# Shaping a nanobody against MtrA

A single phenylalanine, set on a strand among helices and loops, is the only aromatic residue at this site on the DNA-binding response regulator MtrA, from Bacteria candidate phyla.

Target sequence: MNNKLIFIVDDEPAICRLMRILLEDTGYDIKEFHNGAELMEELLHSALPELVLLDIMLPGMNGYDICRFIKNDPALKQIKVLLFSALSENEMKGKAETSGADAYFSKNIELEYLREKIVTAINPQL

Starting nanobody: QVQLQESGGGLVQAGGSLRLSCAASGRTSSLVSMGWFRQAPGKEREFVATILLRVGETYYTDSVKGRFTISRDNAKNTVYLQMNSLKPDDTAVYYCAASTTVKFAGRTPSSIHYWGQGTQVTVSS

A model of the two together, with the target as the first chain:
């Protein structure tokens, strides 16, 4: 069930809380995850999000592999995946594109720009 | 543009305390983090403490944990560094630092977009 749901995945809880505040006026429910295992468990057993904002550098499992898993699964591939990393966009380009990500951003961008990209990704008709 | 103005540095005996202040002015709504770095003579500028302004989460370098406390007053666009139990090794120029992004939560010099002029802290034995 898609209850206007966004997942945020970052091993720093304060970053997850900051993204929730950034998106609080969108009308979307936000769920936060701090590792890939928690995310994967949720994707298998719960309502699917419209979008996942996914850190690449997670402990134990990198975000490129998680994105690839999502995009290769017929039940999950409709989920928009935006990668969000401390890496530069140049450092991400090849791997992000081969992972199937819908977009990728450096953590070195201003947050209002990121917010606009997230909103556009969930409402592409606008 | 953001301008950072530090105050509160000085000379203090080992074991003493100082409180640094940093007031931000200008386009402060763009700031994500504010904090402090320090530079001793002949050394690289190193991270001391930072706070994520909207959520209040704090980060400290290991050598100051338990002795230094960073806090914020968002109404004044000001952060404070309370430095207790000061040691001679804390002697440095302390720089206020601010970032407009979440990169490393403002804990590296490369993640910083605005720097203050620096204030000298000298801890005598």
């Amino acid at each position: 069930m898609n209850n206007k749901l966004i997942f945020i995945v970052d091993d720093e809880p304060a970053i997850c809380r900051l993204m929730r505040i950034l998106l609080e006026d969108t009308g979307y429910d936000i769920k936060e995850f701090h590792n890939g295992a928690e995310l994967m468990e949720e994707l298998l057993h719960s309502a699917l999000p419209e979008l996942v904002l996914l850190d690449i550098m997670l402990p134990g499992m990198n975000g490129y592999d998680i994105c690839r898993f999502i995009k290769n699964d017929p039940a999950l591939k409709q989920i928009k995946v935006l990668l969000f990393s401390a890496l530069s966009e140049n450092e991400m380009k090849g791997k992000a594109e081969t992972s199937g990500a819908d977009a990728y951003f450096s953590k070195n961008i201003e947050l209002e720009y990121l917010r606009e990209k997230i909103v556009t990704a969930i409402n592409p008709q606008l | 543009q953001v301008q950072l103005q530090e105050s509160g540095g000085g000379l203090v005996q080992a074991g003493g305390s100082l409180r640094l202040s940093c007031a931000a002015s200008g386009r402060t709504s763009s700031l994500v983090s504010m904090g402090w770095f320090r530079q001793a003579p002949g050394k690289e500028r190193e991270f001391v403490a930072t706070i994520l302004l909207r959520v209040g989460e704090t980060y400290y370098t290991d050598s100051v944990k338990g002795r230094f406390t960073i806090s914020r007053d968002n109404a004044k666009n000001t952060v404070y560094l309370q430095m207790n139990s000061l040691k001679p090794d804390d002697t440095a120029v302390y720089y206020c630092a601010a970032s407009t992004t979440v990169k490393f939560a403002g804990r590296t010099p490369s993640s910083i977009h605005y720097w203050g002029q620096g204030t000298q802290v000298t801890v005598s034995s």

Every structure and effect here comes from computer prediction, with no experiment behind it. Residues are numbered sequentially along each chain, without an antibody numbering scheme. Each round mutates the nanobody's template, the best design so far.

## Round 1

Binder Y59 in CDR2 grazes target E12 and A14, while F104 in CDR3 rests on target A86. What does Y59->P/F104->W do?

The predicted effect is negative, and the template stays. No reliable pose emerges. Proline may distort the backbone, or tryptophan may crowd target A86.

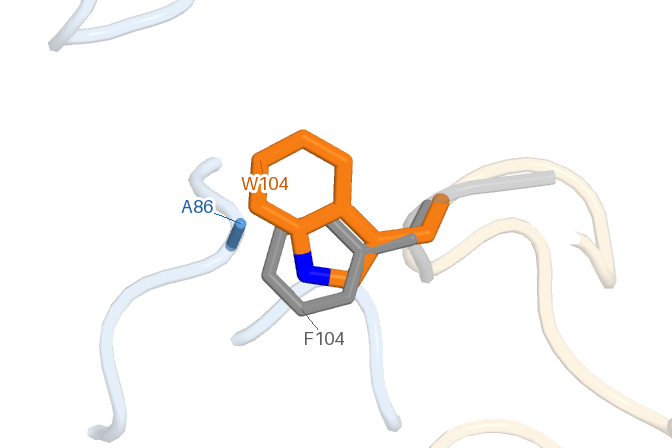
F104->W beside target A86, with the old side chain gray, the new one orange and target residues blue. Dashes in these pictures mark polar contacts in a single prediction; a bond that most other predictions lack is treated as absent in the text.

## Round 2

Binder V102 in CDR3 sits against target F84, K107 and L111. What comes of adding one carbon with V102->I?

The predicted effect is positive, making this the new template. Isoleucine keeps target F84 and K107 and trades L111 for I15 and M19. Its extra reach probably fills this hydrophobic pocket better.

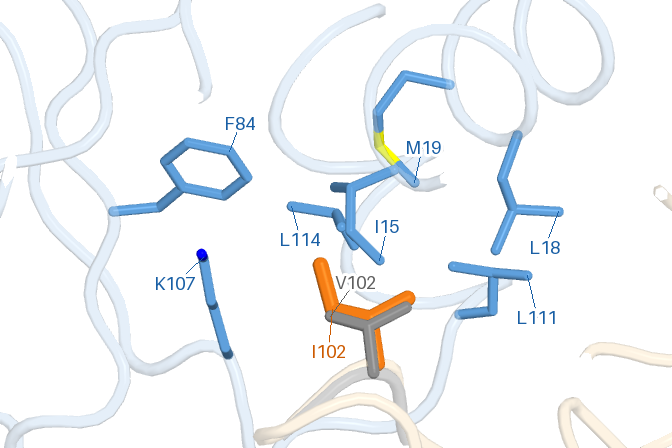
V102->I among target I15, M19, F84, K107 and L111.

## Round 3

In CDR3, binder K103 lies against target K107 and N108, with a backbone hydrogen bond to K107, and A105 brushes target E12. How does K103->Q/A105->Y fare?

Both are dropped, as the predicted effect is negative. The model cannot place the binder with confidence. Tyrosine may need more room than alanine leaves, though glutamine could share the blame.

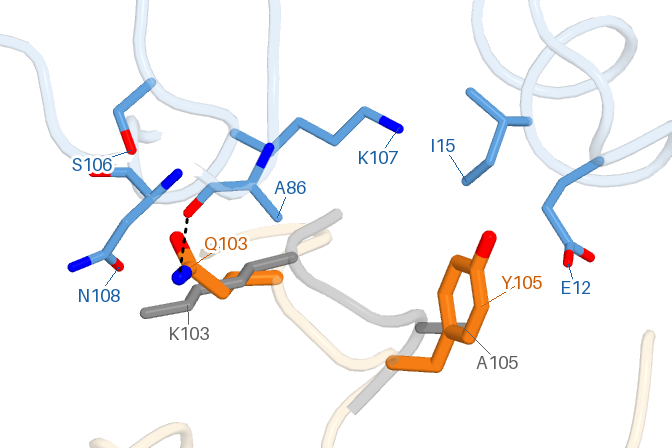
K103->Q/A105->Y near target E12, K107 and N108.

## Round 4

Binder R27 in CDR1 forms a salt bridge with target E110, and Y59 skims target E12 and A14. T101 in CDR3 touches target N108 and I109, hydrogen bonding to N108. Where does R27->E/Y59->H/T101->Q lead?

It leads to a strongly negative predicted effect, so the template stands. The pose becomes uncertain. Glutamate facing target E110 could be repelled, but that is only one candidate cause.

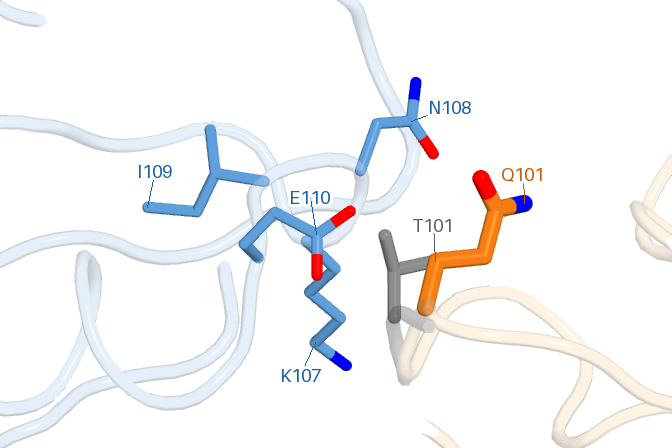
T101->Q beside target N108, I109 and E110.

## Round 5

Binder E57 in CDR2 touches target A14 and forms a salt bridge with R17. In CDR3, T100 meets target E110, and K103 still lies along target K107 and N108. What follows from E57->Q/T100->L/K103->G?

The predicted effect is positive, and all three enter the template. Q57 keeps target A14 without the salt bridge, L100 stays on target E110, and G103 retains only the backbone bond. New backbone hydrogen bonds join binder L100 to target L111 and binder I102 to target K107. These may outweigh the losses, which include binder R27's salt bridge and I102's contacts with target M19 and F84.

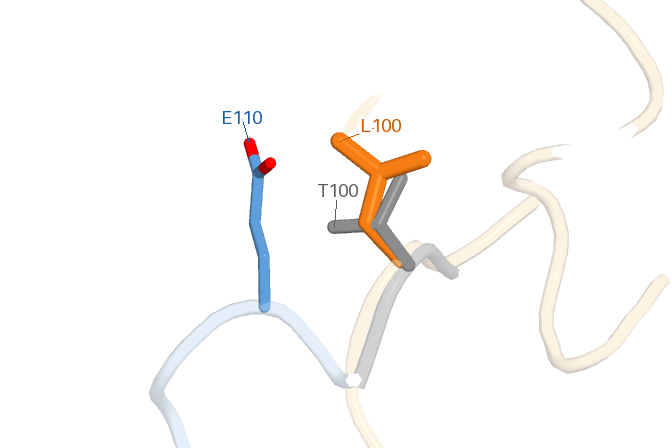
T100->L beside target E110.

## Round 6

Binder F104 covers target A86, while R107, also in CDR3, only grazes target E12. What happens with F104->R/R107->W?

The template is kept, because the predicted effect is negative. Neither new residue holds a steady contact. Binder I102 gains target M19 and L111, but binder R54 leaves target L18. Losing the nonpolar cover over A86 plausibly contributes.

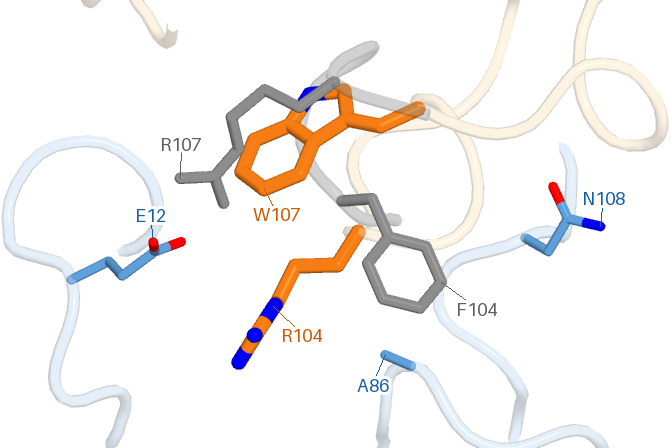
F104->R/R107->W near target E12, A86 and N108.

## Round 7

Binder I102 nestles against target I15 and K107, bonding to the latter's backbone. How does a smaller, polar residue do, in I102->T?

Its predicted effect is negative, and isoleucine stays. Threonine keeps the backbone bond and adds another hydrogen bond to target K107's backbone, but loses the packing. Nonpolar filling seems worth more here than the added bond.

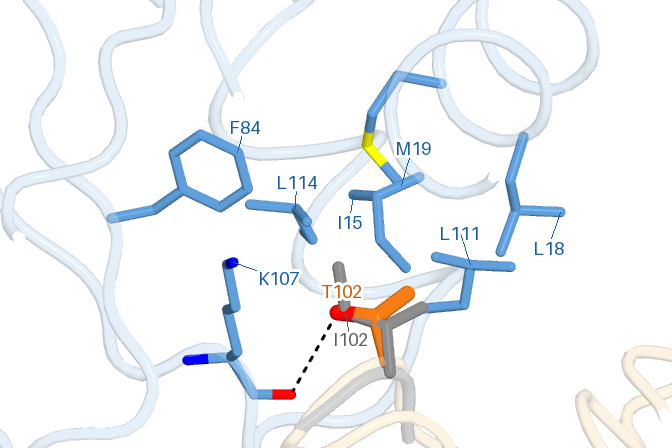
I102->T among target I15, F84, K107 and L111.

## Round 8

Binder T108 and I112 in CDR3 have no lasting contact with the target. Does T108->D/I112->M matter?

It does: the predicted effect is positive, and the template takes both. The new residues make no steady contact either, so the interface offers no explanation.

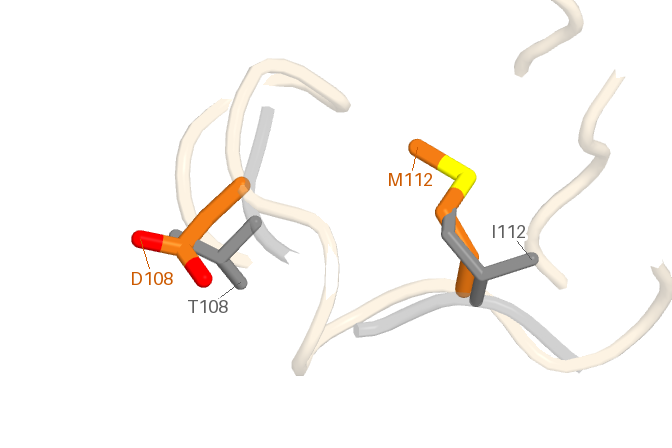
T108->D/I112->M, with no target residue near enough to draw.

## Round 9

Binder Y59 now leans on and hydrogen bonds to target E12, while I102 contacts target I15, F84 and K107. What about Y59->D/I102->R?

The predicted effect is sharply negative, leaving the template unchanged. No dependable pose is found. Aspartate would face an acidic residue and arginine would bring charge into a hydrophobic pocket, so either could be responsible.

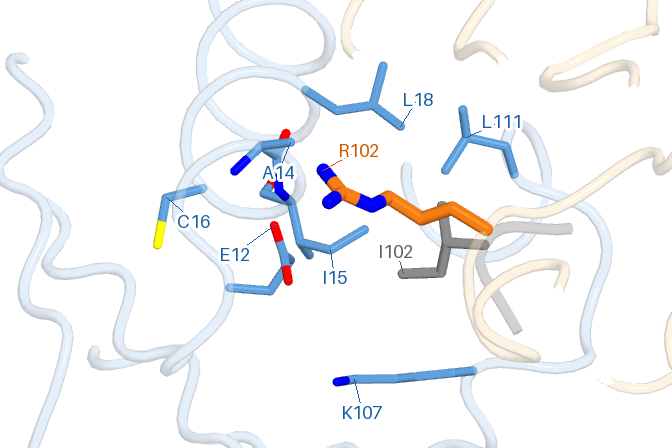
I102->R, laid onto the earlier design's pose, near target I15, L18, K107 and L111.

## Round 10

Binder P109 and H113 in CDR3 also lack steady target contacts. What does P109->E/H113->N bring?

A positive predicted effect carries both into the template. Neither engages the target, but binder S111 gains a hydrogen bond to target N108. The loop may be settling differently.

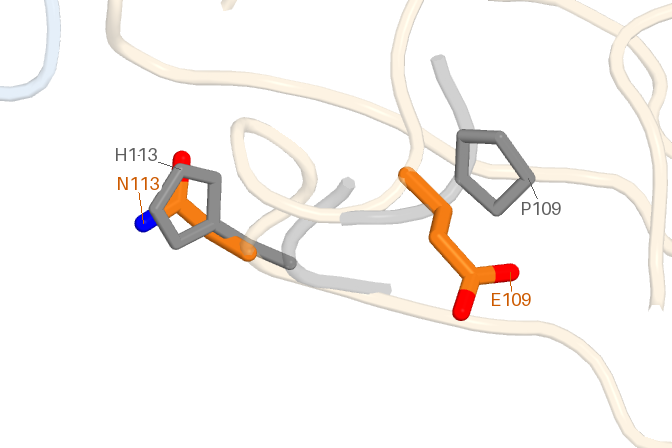
P109->E/H113->N, with no target residue close enough to show.

## Round 11

In CDR2, binder L52 brushes target A14 and I15, and R54 lies on target L18. How is L52->M/R54->F received?

The predicted effect is strongly negative, and neither is kept. M52 presses on target I15 and F54 on target L18 and L111, while binder I102 loses L111. Phenylalanine may compete with I102 for that surface, although methionine's part is unresolved.

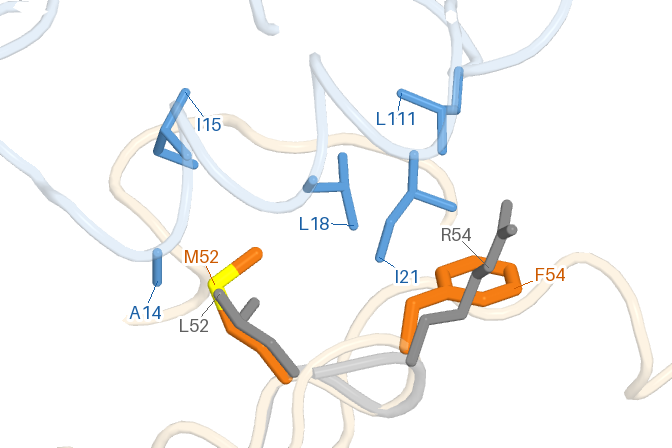
L52->M/R54->F near target A14, I15, L18 and L111.

## Round 12

Binder Y59 hydrogen bonds to target E12, which binder R107 skims. What results from Y59->I/R107->L?

The template remains, given a large negative predicted effect. The model finds no convincing pose. Neither aliphatic side chain can hydrogen bond to target E12, which may leave its charge poorly accommodated.

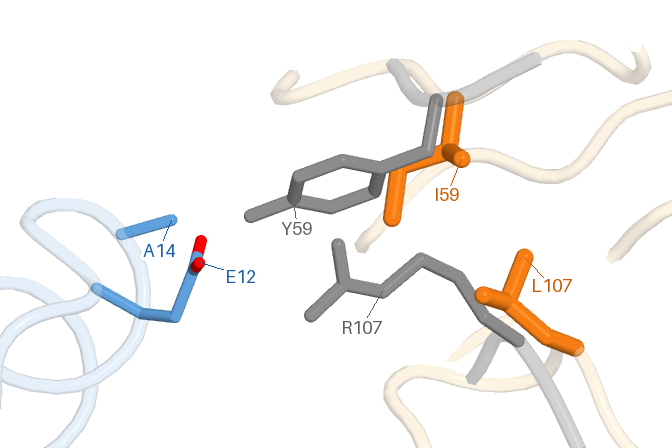
Y59->I/R107->L near target E12 and A14.

## Round 13

Binder I102 touches target I15, F84, K107 and L111 and bonds to K107's backbone. Does moving its branch, with I102->L, make a difference?

Yes, the predicted effect is negative, and leucine is set aside. It keeps the backbone bond and gains target L18 and M19, but loses F84. Binder L52 also reaches target L18. With size unchanged, shape is the likely cause.

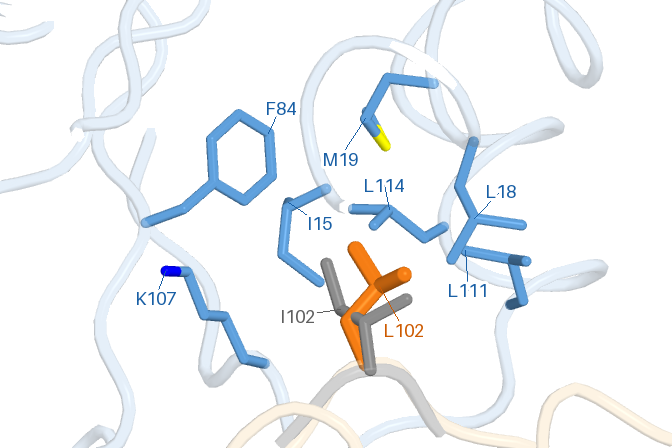
I102->L among target I15, L18, M19, F84, K107 and L111.

## Round 14

Binder I102 has those same partners. What does a large ring do there, in I102->W?

The predicted effect is heavily negative, so isoleucine remains. Tryptophan reaches target M19 and L114 and adds a hydrogen bond to K107's backbone, but gives up L111. Binder S111 loses its bond to target N108. The bulk probably displaces the loop.

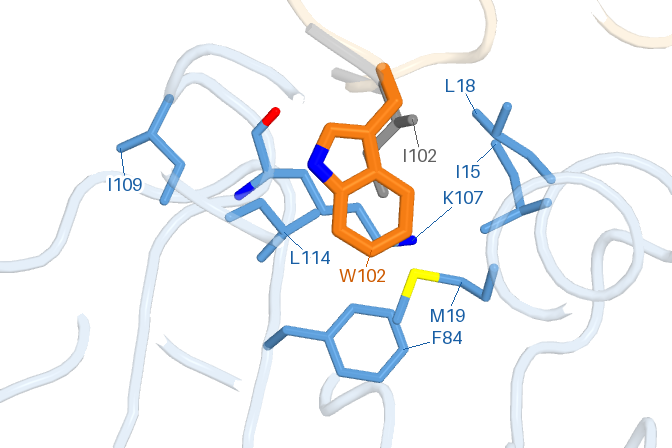
I102->W among target I15, M19, F84, K107 and L114.

## Round 15

Binder L100 rests on target E110 and bonds to L111's backbone, F104 covers target A86, and A105 grazes target I15. How does L100->I/F104->L/A105->V turn out?

Its predicted effect is strongly negative, and the template holds. I100 preserves the old contacts and V105 settles on target I15, but L104 hardly reaches target A86. Binder I102 loses target F84, and binder S111 its bond to target N108. Together the mutations may shift CDR3 out of place.

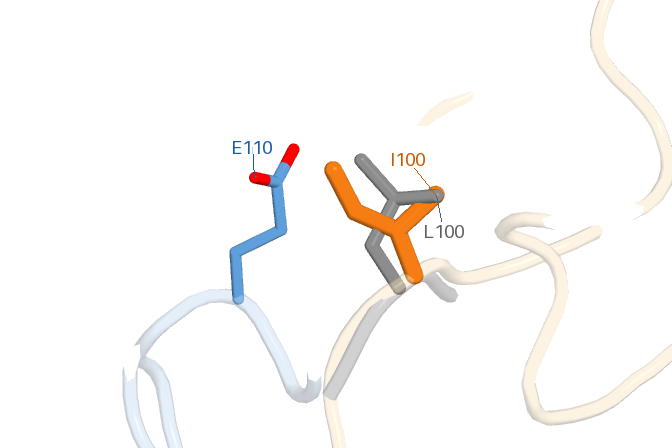
L100->I beside target E110.

## What the target wants

The best design is the template from round 10, predicted to be far better than the start, with a confidently modelled interface.

Final nanobody: QVQLQESGGGLVQAGGSLRLSCAASGRTSSLVSMGWFRQAPGKEREFVATILLRVGQTYYTDSVKGRFTISRDNAKNTVYLQMNSLKPDDTAVYYCAASLTIGFAGRDESSMNYWGQGTQVTVSS

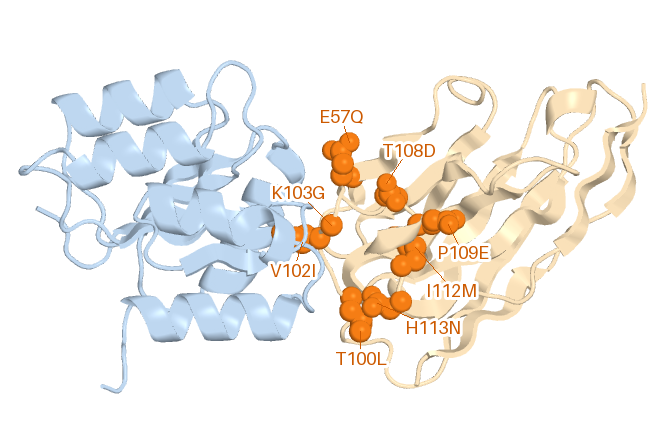
The final complex, with the target pale blue, the binder pale orange and side chains that differ from the start as orange spheres.

The predictions favor isoleucine at binder position 102, filling the pocket of target I15, F84, K107 and L111. Valine, threonine, leucine and tryptophan all do less well. Around it, binder L100, I102 and G103 make backbone hydrogen bonds to target L111 and K107, while binder T101 and S111 engage target N108.

Along the target's helix, binder R54 and V55 cover L18, and polar Q57 hydrogen bonds to R17. Binder V32 adds nonpolar contact with target L111. The predictions also favor keeping binder Y59 as a hydrogen bond partner for target E12, and F104 as a ring over target A86. Every variant replacing either fares worse, though always alongside other mutations.

The paired mutations at binder 108/112 and 109/113 are favored despite making no steady contact. The models argue against polarity or excess bulk at binder 102, and against adding contacts at the expense of CDR3's fit.